The starting design is a 90-residue minibinder that lays its β-strands across helices, loops and a strand of its target, a dTTP/UTP pyrophosphatase from Mycoplasmatota.

Target sequence: MLILGSQSPRRKELLESAGLIFNTVKPLFDEDSLPYEGDPSEYVKELAKAKAHSLVSTYPKDVILTADTIVVVDHEILGKPKDEEDAFRMLSLLNDKMHTVYTAVCIKYMDKEEVFLEEADVEFNKMSELDIRSYIQTGESLDKAGAYAIQGIGSKFIKHYEGDFHTIMGLPLKALLTRLKNYPI

Starting binder: MNLPDNIKGRYFEYFIYLKVFDWYIIVNVFRYEVEGEDKDYYLIEFDYFNSDGDDYDFDVAFEGDDELAKLVAAYFIPLIIEFIEEKEKQ

Co-folded model of the target and the binder:
């Protein structure tokens, strides 16, 4: 059985659209317990691994799939905003500049563990304070790294991106599908 | 792709997923609203790949509407399937 250890609606939608059959569960890992030490690639990979490891005892014979997404701008990691003021702070940091989206994925099955990472570069248009406030009021920003969704209303803020669009959405579907072929799902 | 200067909005409309043999076809459909125009711009990205290292992509951009976007996808998907069938050498 495939177990998605994520509550992200975007990840669920991507897997469903790819015709996969799975159950969704919440990972049992305290993300605040893992300190950031300056390497975003290693940090997001360790988060994905820790989430998968938290589910092994409950799902010992299942294929466990976890992921984590972060946004990096001006050397700062942006996770999910805590509230609307934090969302405003994050979008203000992203305003009119480049940032990098990192999504790491862990596939855990019995004694096998595969961890991989995809990156994408994203550039925002210049946004007015009203644009940012109006976007936050849509409710789209609060459950997403960097306080925006590239696939929704927030897509209008994107000037340019390079890399896999699904990575920016939070799950590198192409890279995942080729790897999942090797697991009993 | 070059986008118009007066874009009013951008949208990820949907994607299409197909599995043909061991290949995956992913088609992403984006719509761009342009201020002062009656028609939108569409960008359709076609990706087709397998786990053996084959990985192809292209995109198509045009001014139009949702019905035209569906026709464009319906035109190219069979061509991609034909390409995959030839590569598989049944």
């Amino acid at each position: 059985m495939l177990i998605l250890g994520s509550q992200s609606p975007r990840r669920k939608e991507l897997l469903e659209s790819a015709g996969l059959i799975f159950n969704t569960v919440k990972p049992l890992f305290d993300e605040d317990s893992l300190p950031y030490e300056g390497d975003p690639s290693e940090y997001v990979k360790e988060l994905a691994k820790a989430k998968a490891h938290s589910l092994v005892s409950t799902y010992p014979k299942d294929v466990i799939l976890t992921a984590d997404t972060i946004v990096v701008v001006d050397h700062e990691i942006l996770g999910k905003p805590k509230d609307e003021e934090d969302a405003f702070r994050m979008l203000s940091l992203l305003n009119d500049k480049m940032h990098t989206v990192y999504t790491a994925v862990c596939i855990k099955y019995m004694d096998k563990e595969e961890v991989f990472l995809e990156e994408a570069d994203v550039e925002f248009n210049k946004m007015s304070e009203l644009d940012i406030r109006s976007y936050i009021q849509t409710g789209e920003s609060l459950d997403k790294a960097g306080a925006y969704a590239i696939q929704g209303i927030g897509s209008k803020f994107i000037k340019h991106y390079e890399g896999d669009f699904h990575t920016i959405m939070g799950l590198p579907l192409k890279a995942l599908l080729t790897r999942l072929k090797n697991y009993p799902i | 792709m070059n986008l118009p200067d007066n874009i009013k909005g951008r949208y990820f409309e949907y994607f299409i997923y197909l599995k043909v043999f061991d290949w995956y076809i992913i088609v992403n459909v984006f719509r761009y609203e342009v201020e002062g125009e009656d028609k939108d711009y569409y960008l359709i990205e076609f990706d087709y790949f397998n786990s053996d290292g084959d990985d192809y992509d292209f995109d198509v951009a045009f001014e139009g509407d949702d019905e035209l976007a569906k026709l464009v996808a319906a035109y190219f998907i069979p061509l991609i399937i034909e390409f995959i069938e030839e590569k598989e050498k049944q």

Binder F15, Y17, Y24 and I26 cover a largely hydrophobic patch around target L14, A18, L173 and L177, while binder F12 and F30 meet target F165. Binder aspartates pair with target K174 and K181. Every structure here is computed, and every gain, loss or neutral effect is likewise an estimate rather than a measurement. Each design is compared with the parent sequence, the best one up to that point.

What does R10F do in the binder's first strand?

Prediction: It is expected to give a stronger binder. Arginine hydrogen-bonds to the backbone of target I158 and K159. Phenylalanine gives up those bonds, keeps a backbone bond to target S155 and rests against target Y161, as binder M1 now does. The aromatic contact may outweigh the polar losses, which include binder D22's salt bridge to target K181. R10F joins the parent sequence.

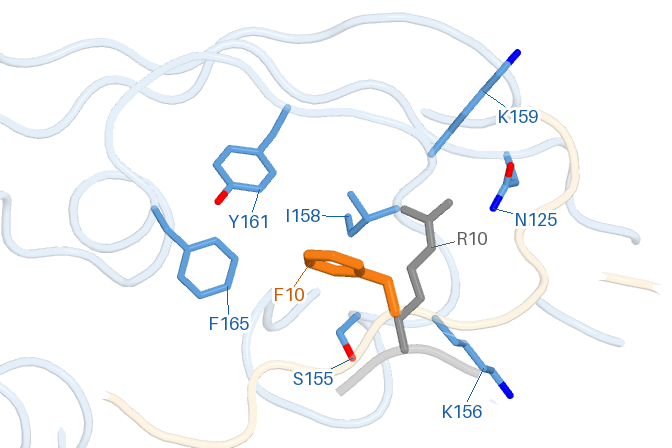
R10F near target S155, I158, K159 and Y161, with the old side chain gray, the new one orange and target residues blue. Dashes in these pictures mark polar contacts in a single prediction; some don't hold up in repeat predictions, and the text doesn't count them.

How does I26Y fare in the second strand?

Prediction: The predicted effect is strongly negative. Isoleucine sits against target L173, whereas the tyrosine design cannot be placed on the target with confidence. The larger ring may not fit, though there are no reliable contacts to show this. I26 stays.

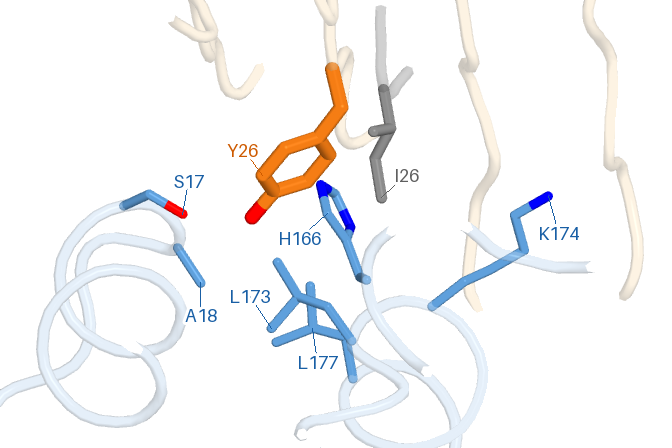
I26Y beside target H166, L173, K174 and L177.

What about F12L in the first strand?

Prediction: This mutation is predicted to be neutral. Leucine loses target Q151 but still touches F165 and M169, suggesting that an aliphatic side chain can serve this hydrophobic spot. Binder F10 gains a backbone-to-backbone bond with target S155. The parent sequence is unchanged.

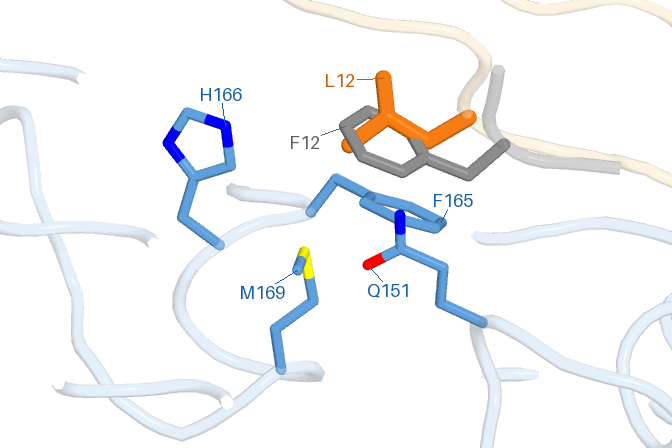
F12L with target Q151, F165, H166 and M169.

What happens when Y17I in the first strand accompanies S51D in a loop?

Prediction: The expected binding is about the same. Residue 17 keeps target A18 and trades L177 for S17 and L173. Aspartate turns serine's hydrogen bond to target K181 into a salt bridge. Meanwhile, binder F15 shifts from target L173 to E13, and binder Y24 loses its bond to the target L177 backbone. Gains and losses may cancel, and neither mutation is kept.

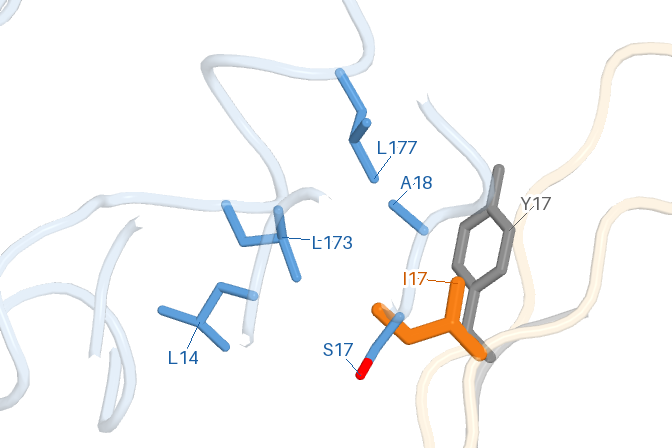
Y17I among target S17, A18, L173 and L177.

Does Y24W in the second strand make a difference?

Prediction: Its predicted effect is neutral. Tyrosine touches target L177 and hydrogen-bonds to its backbone. Tryptophan lacks that bond but spreads over target L177, T178 and K181, perhaps an even exchange. The parent sequence stands.

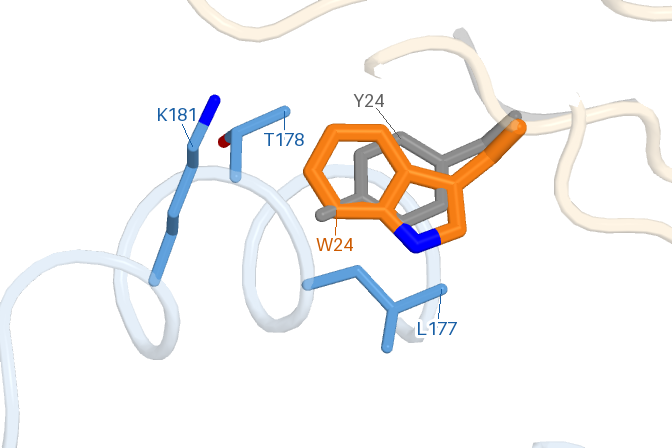
Y24W next to target L177, T178 and K181.

How do I26E and D47T, in the second and third strands, act together?

Prediction: The pair is predicted to be neutral. Residue 26 leaves target L173 for H166 and brings a negative charge near target D164. Threonine only grazes target K174, with which aspartate forms a salt bridge. These changes look unfavorable, so the contacts do not explain the outcome. Neither mutation is carried forward.

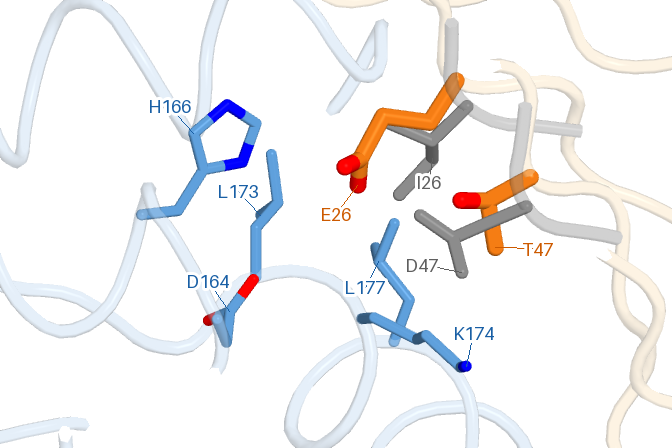
I26E and D47T near target D164, H166, L173 and K174.

What does L3Y do in the binder's N-terminal loop?

Prediction: The design is expected to bind about as well as the parent sequence. Leucine only brushes target K159, while tyrosine reaches target H160 and hydrogen-bonds to the Y161 backbone. The added contacts bring no evident benefit, and L3 remains.

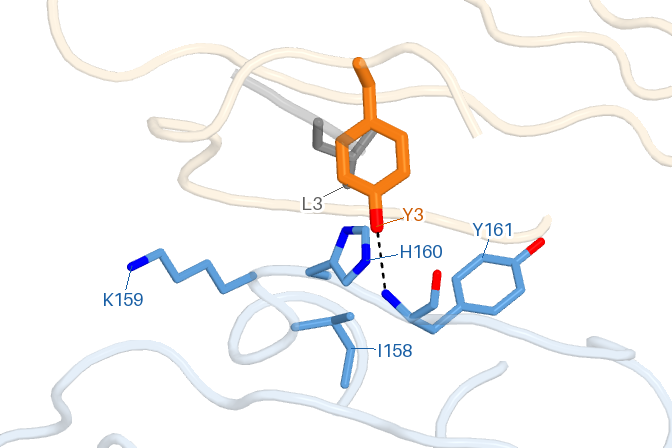
L3Y alongside target K159, H160 and Y161.

What if Y17L is combined with Y24W?

Prediction: The predicted effect is positive. Leucine preserves tyrosine's contacts with target A18 and L177, and tryptophan meets L177 without the old hydrogen bond. Binder F30 gains target Y161, while binder F12 and F15 lose target M169 and L173, respectively. Since Y24W alone is neutral, Y17L appears to matter, by itself or through the pairing, though the contacts give no clear reason. Both enter the parent sequence.

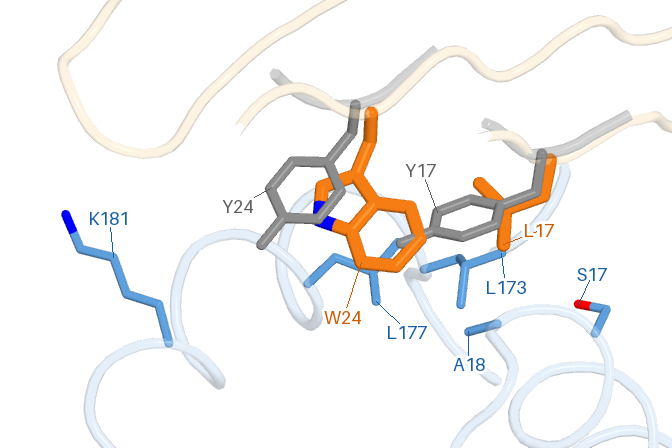
Y17L and Y24W with target A18, L173, L177 and K181.

How does F10I compare in the first strand?

Prediction: It is predicted to be neutral. In this parent sequence, phenylalanine touches target I158 and Y161 and makes backbone bonds with target S155 and K156. Isoleucine retains only I158, so the contacts leave this tolerance unexplained. F10 stays.

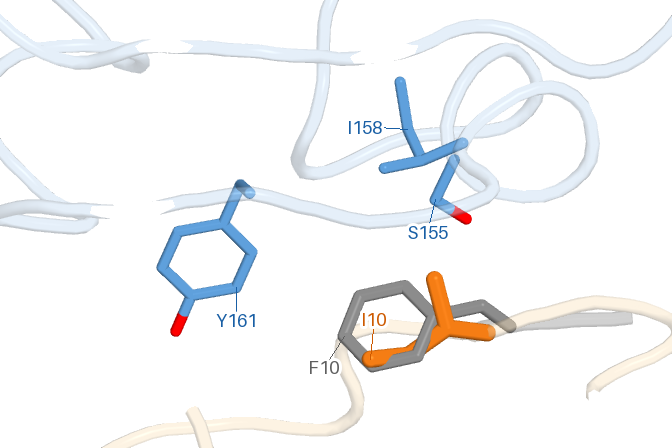
F10I near target S155, I158 and Y161.

What follows from I26V with F30D, both in the second strand?

Prediction: This design is expected to be a much weaker binder. Valine loses isoleucine's contact with target K174 and hardly reaches H166. Aspartate hydrogen-bonds to target Y161 but abandons F165. Bonds from binder N28 to target H166 and from binder E45 to target Y161 also disappear. Placing a charge on an aromatic patch is plausibly costly, but neither mutation is tested alone. Both are dropped.

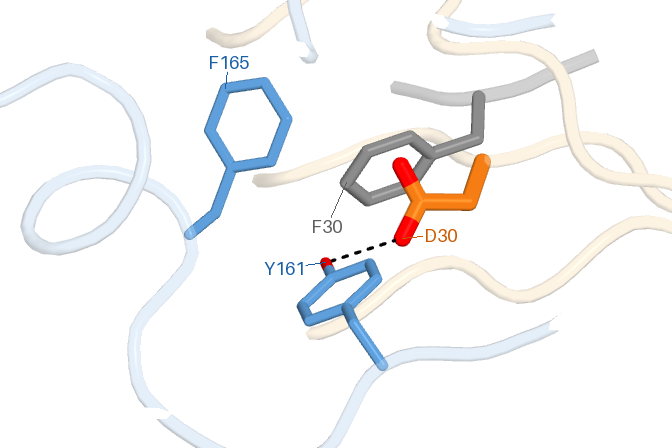
F30D facing target Y161 and F165.

And F49I in the third strand?

Prediction: The mutation is predicted to be deleterious. Phenylalanine spans target K174, L177 and T178, while isoleucine misses L177. The ring's longer reach along this helix probably matters, and F49 is retained.

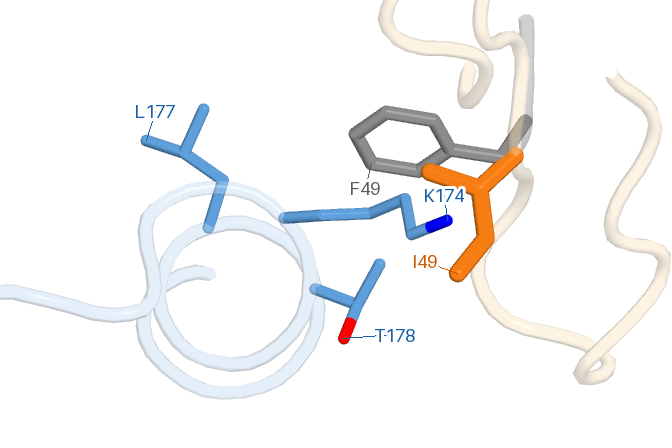
F49I against target K174, L177 and T178.

What is the effect of pairing F12L with F30L?

Prediction: The combination is predicted to be beneficial. Residue 12 keeps target F165 and exchanges Q151 for M169, while residue 30 still touches target Y161 and F165. New backbone bonds link binder I7 to target N125 and binder G9 to target I158, so the smaller side chains may let this edge settle closer. F12L alone is neutral in an earlier parent sequence, which hints at a role for F30L or the pairing without isolating either. Both are carried forward.

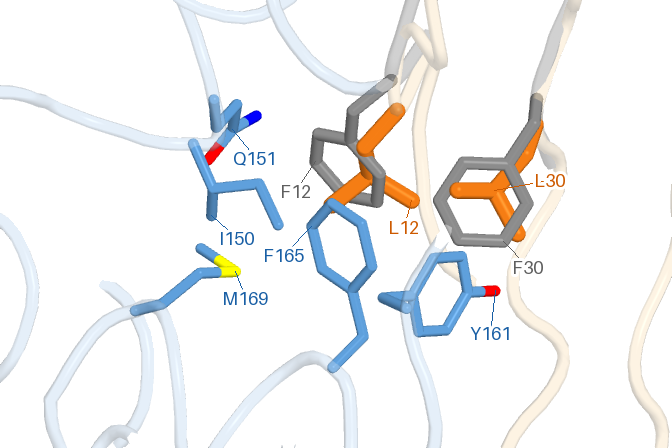
F12L and F30L around target Q151, Y161, F165 and M169.

How does the binder respond to L30Y with D47W?

Prediction: The predicted effect is large and negative. Tyrosine keeps leucine's partners and hydrogen-bonds to target Y161, but binder E45 loses its own bond there, and binder G9 loses its bond to target I158. Tryptophan lies against target D164 and K174 without aspartate's salt bridge to the lysine. Added bulk, lost charge pairing or both could be responsible. Neither mutation is kept.

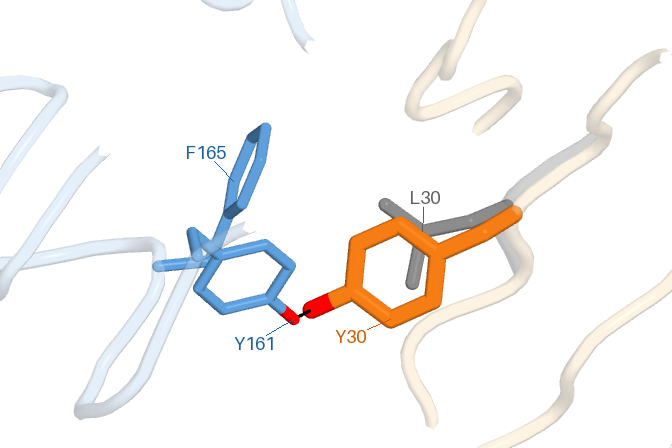
L30Y beside target Y161 and F165.

What about L43I in the third strand with D52A in a loop?

Prediction: A weaker binder is expected. In the parent sequence, L43 skims target Y161 and D52 forms a salt bridge with target K181. Neither replacement makes a lasting target contact. The missing salt bridge is a plausible cause, though the mutations are not separated. L43 and D52 remain.

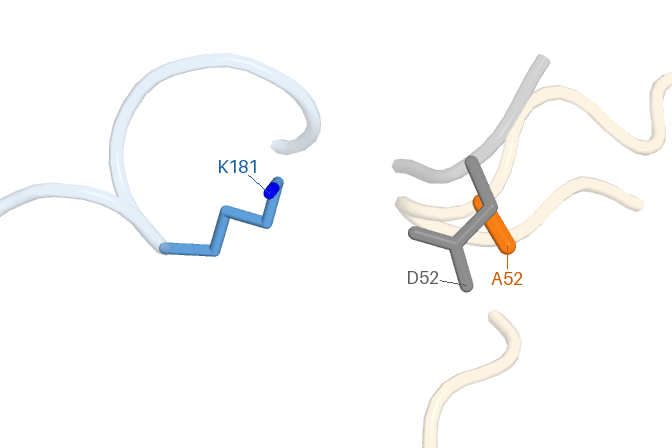
D52A near target K181.

What does L17V do in the first strand?

Prediction: It is predicted to be beneficial. Valine keeps target A18 and trades L177 for S17. Binder F15 gains target E13, and binder I26 gains target L173. A short, β-branched side chain suits a strand and may let its neighbors approach the helices. L17V is kept.

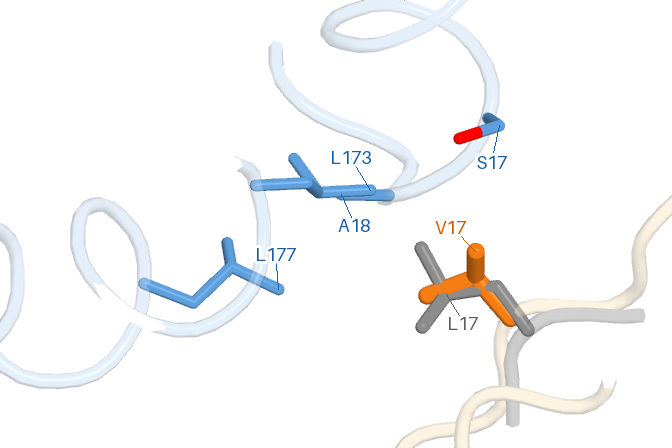
L17V among target S17, A18, L173 and L177.

The best design overall carries R10F, F12L, Y17V, Y24W and F30L, and is expected to be a much stronger binder than the starting design.

Final binder: MNLPDNIKGFYLEYFIVLKVFDWWIIVNVLRYEVEGEDKDYYLIEFDYFNSDGDDYDFDVAFEGDDELAKLVAAYFIPLIIEFIEEKEKQ

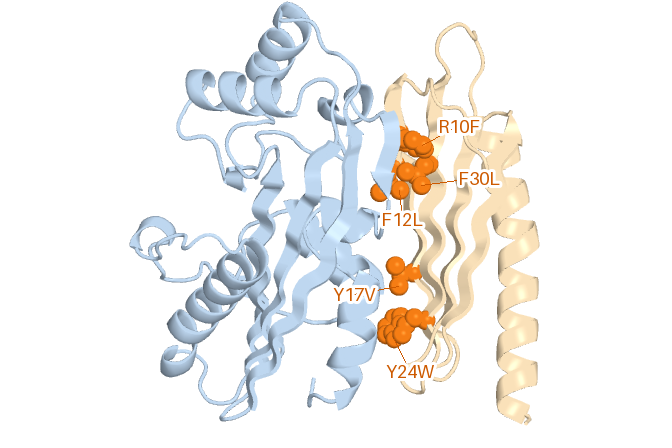
The final complex, with the target pale blue, the binder pale orange and side chains that differ from the start as orange spheres.

Against this target, the predictions favor a sheet bearing hydrophobic side chains of well-matched size. Near target I158, Y161, F165 and M169, that means phenylalanine or isoleucine at binder position 10 and leucines together at 12 and 30. Across the helical patch, they favor a small valine at binder position 17 and an aromatic ring at 49, alongside binder F15, I26 and an aromatic residue at 24.

The favored design also keeps polar links: backbone bonds from binder I7, G9 and F10, hydrogen bonds from binder N28 and E45 to target H166 and Y161, and aspartates facing target K174 and K181. The predictions argue against tyrosine at binder position 26 and isoleucine at 49, and against the pairs I26V with F30D, L30Y with D47W, and L43I with D52A.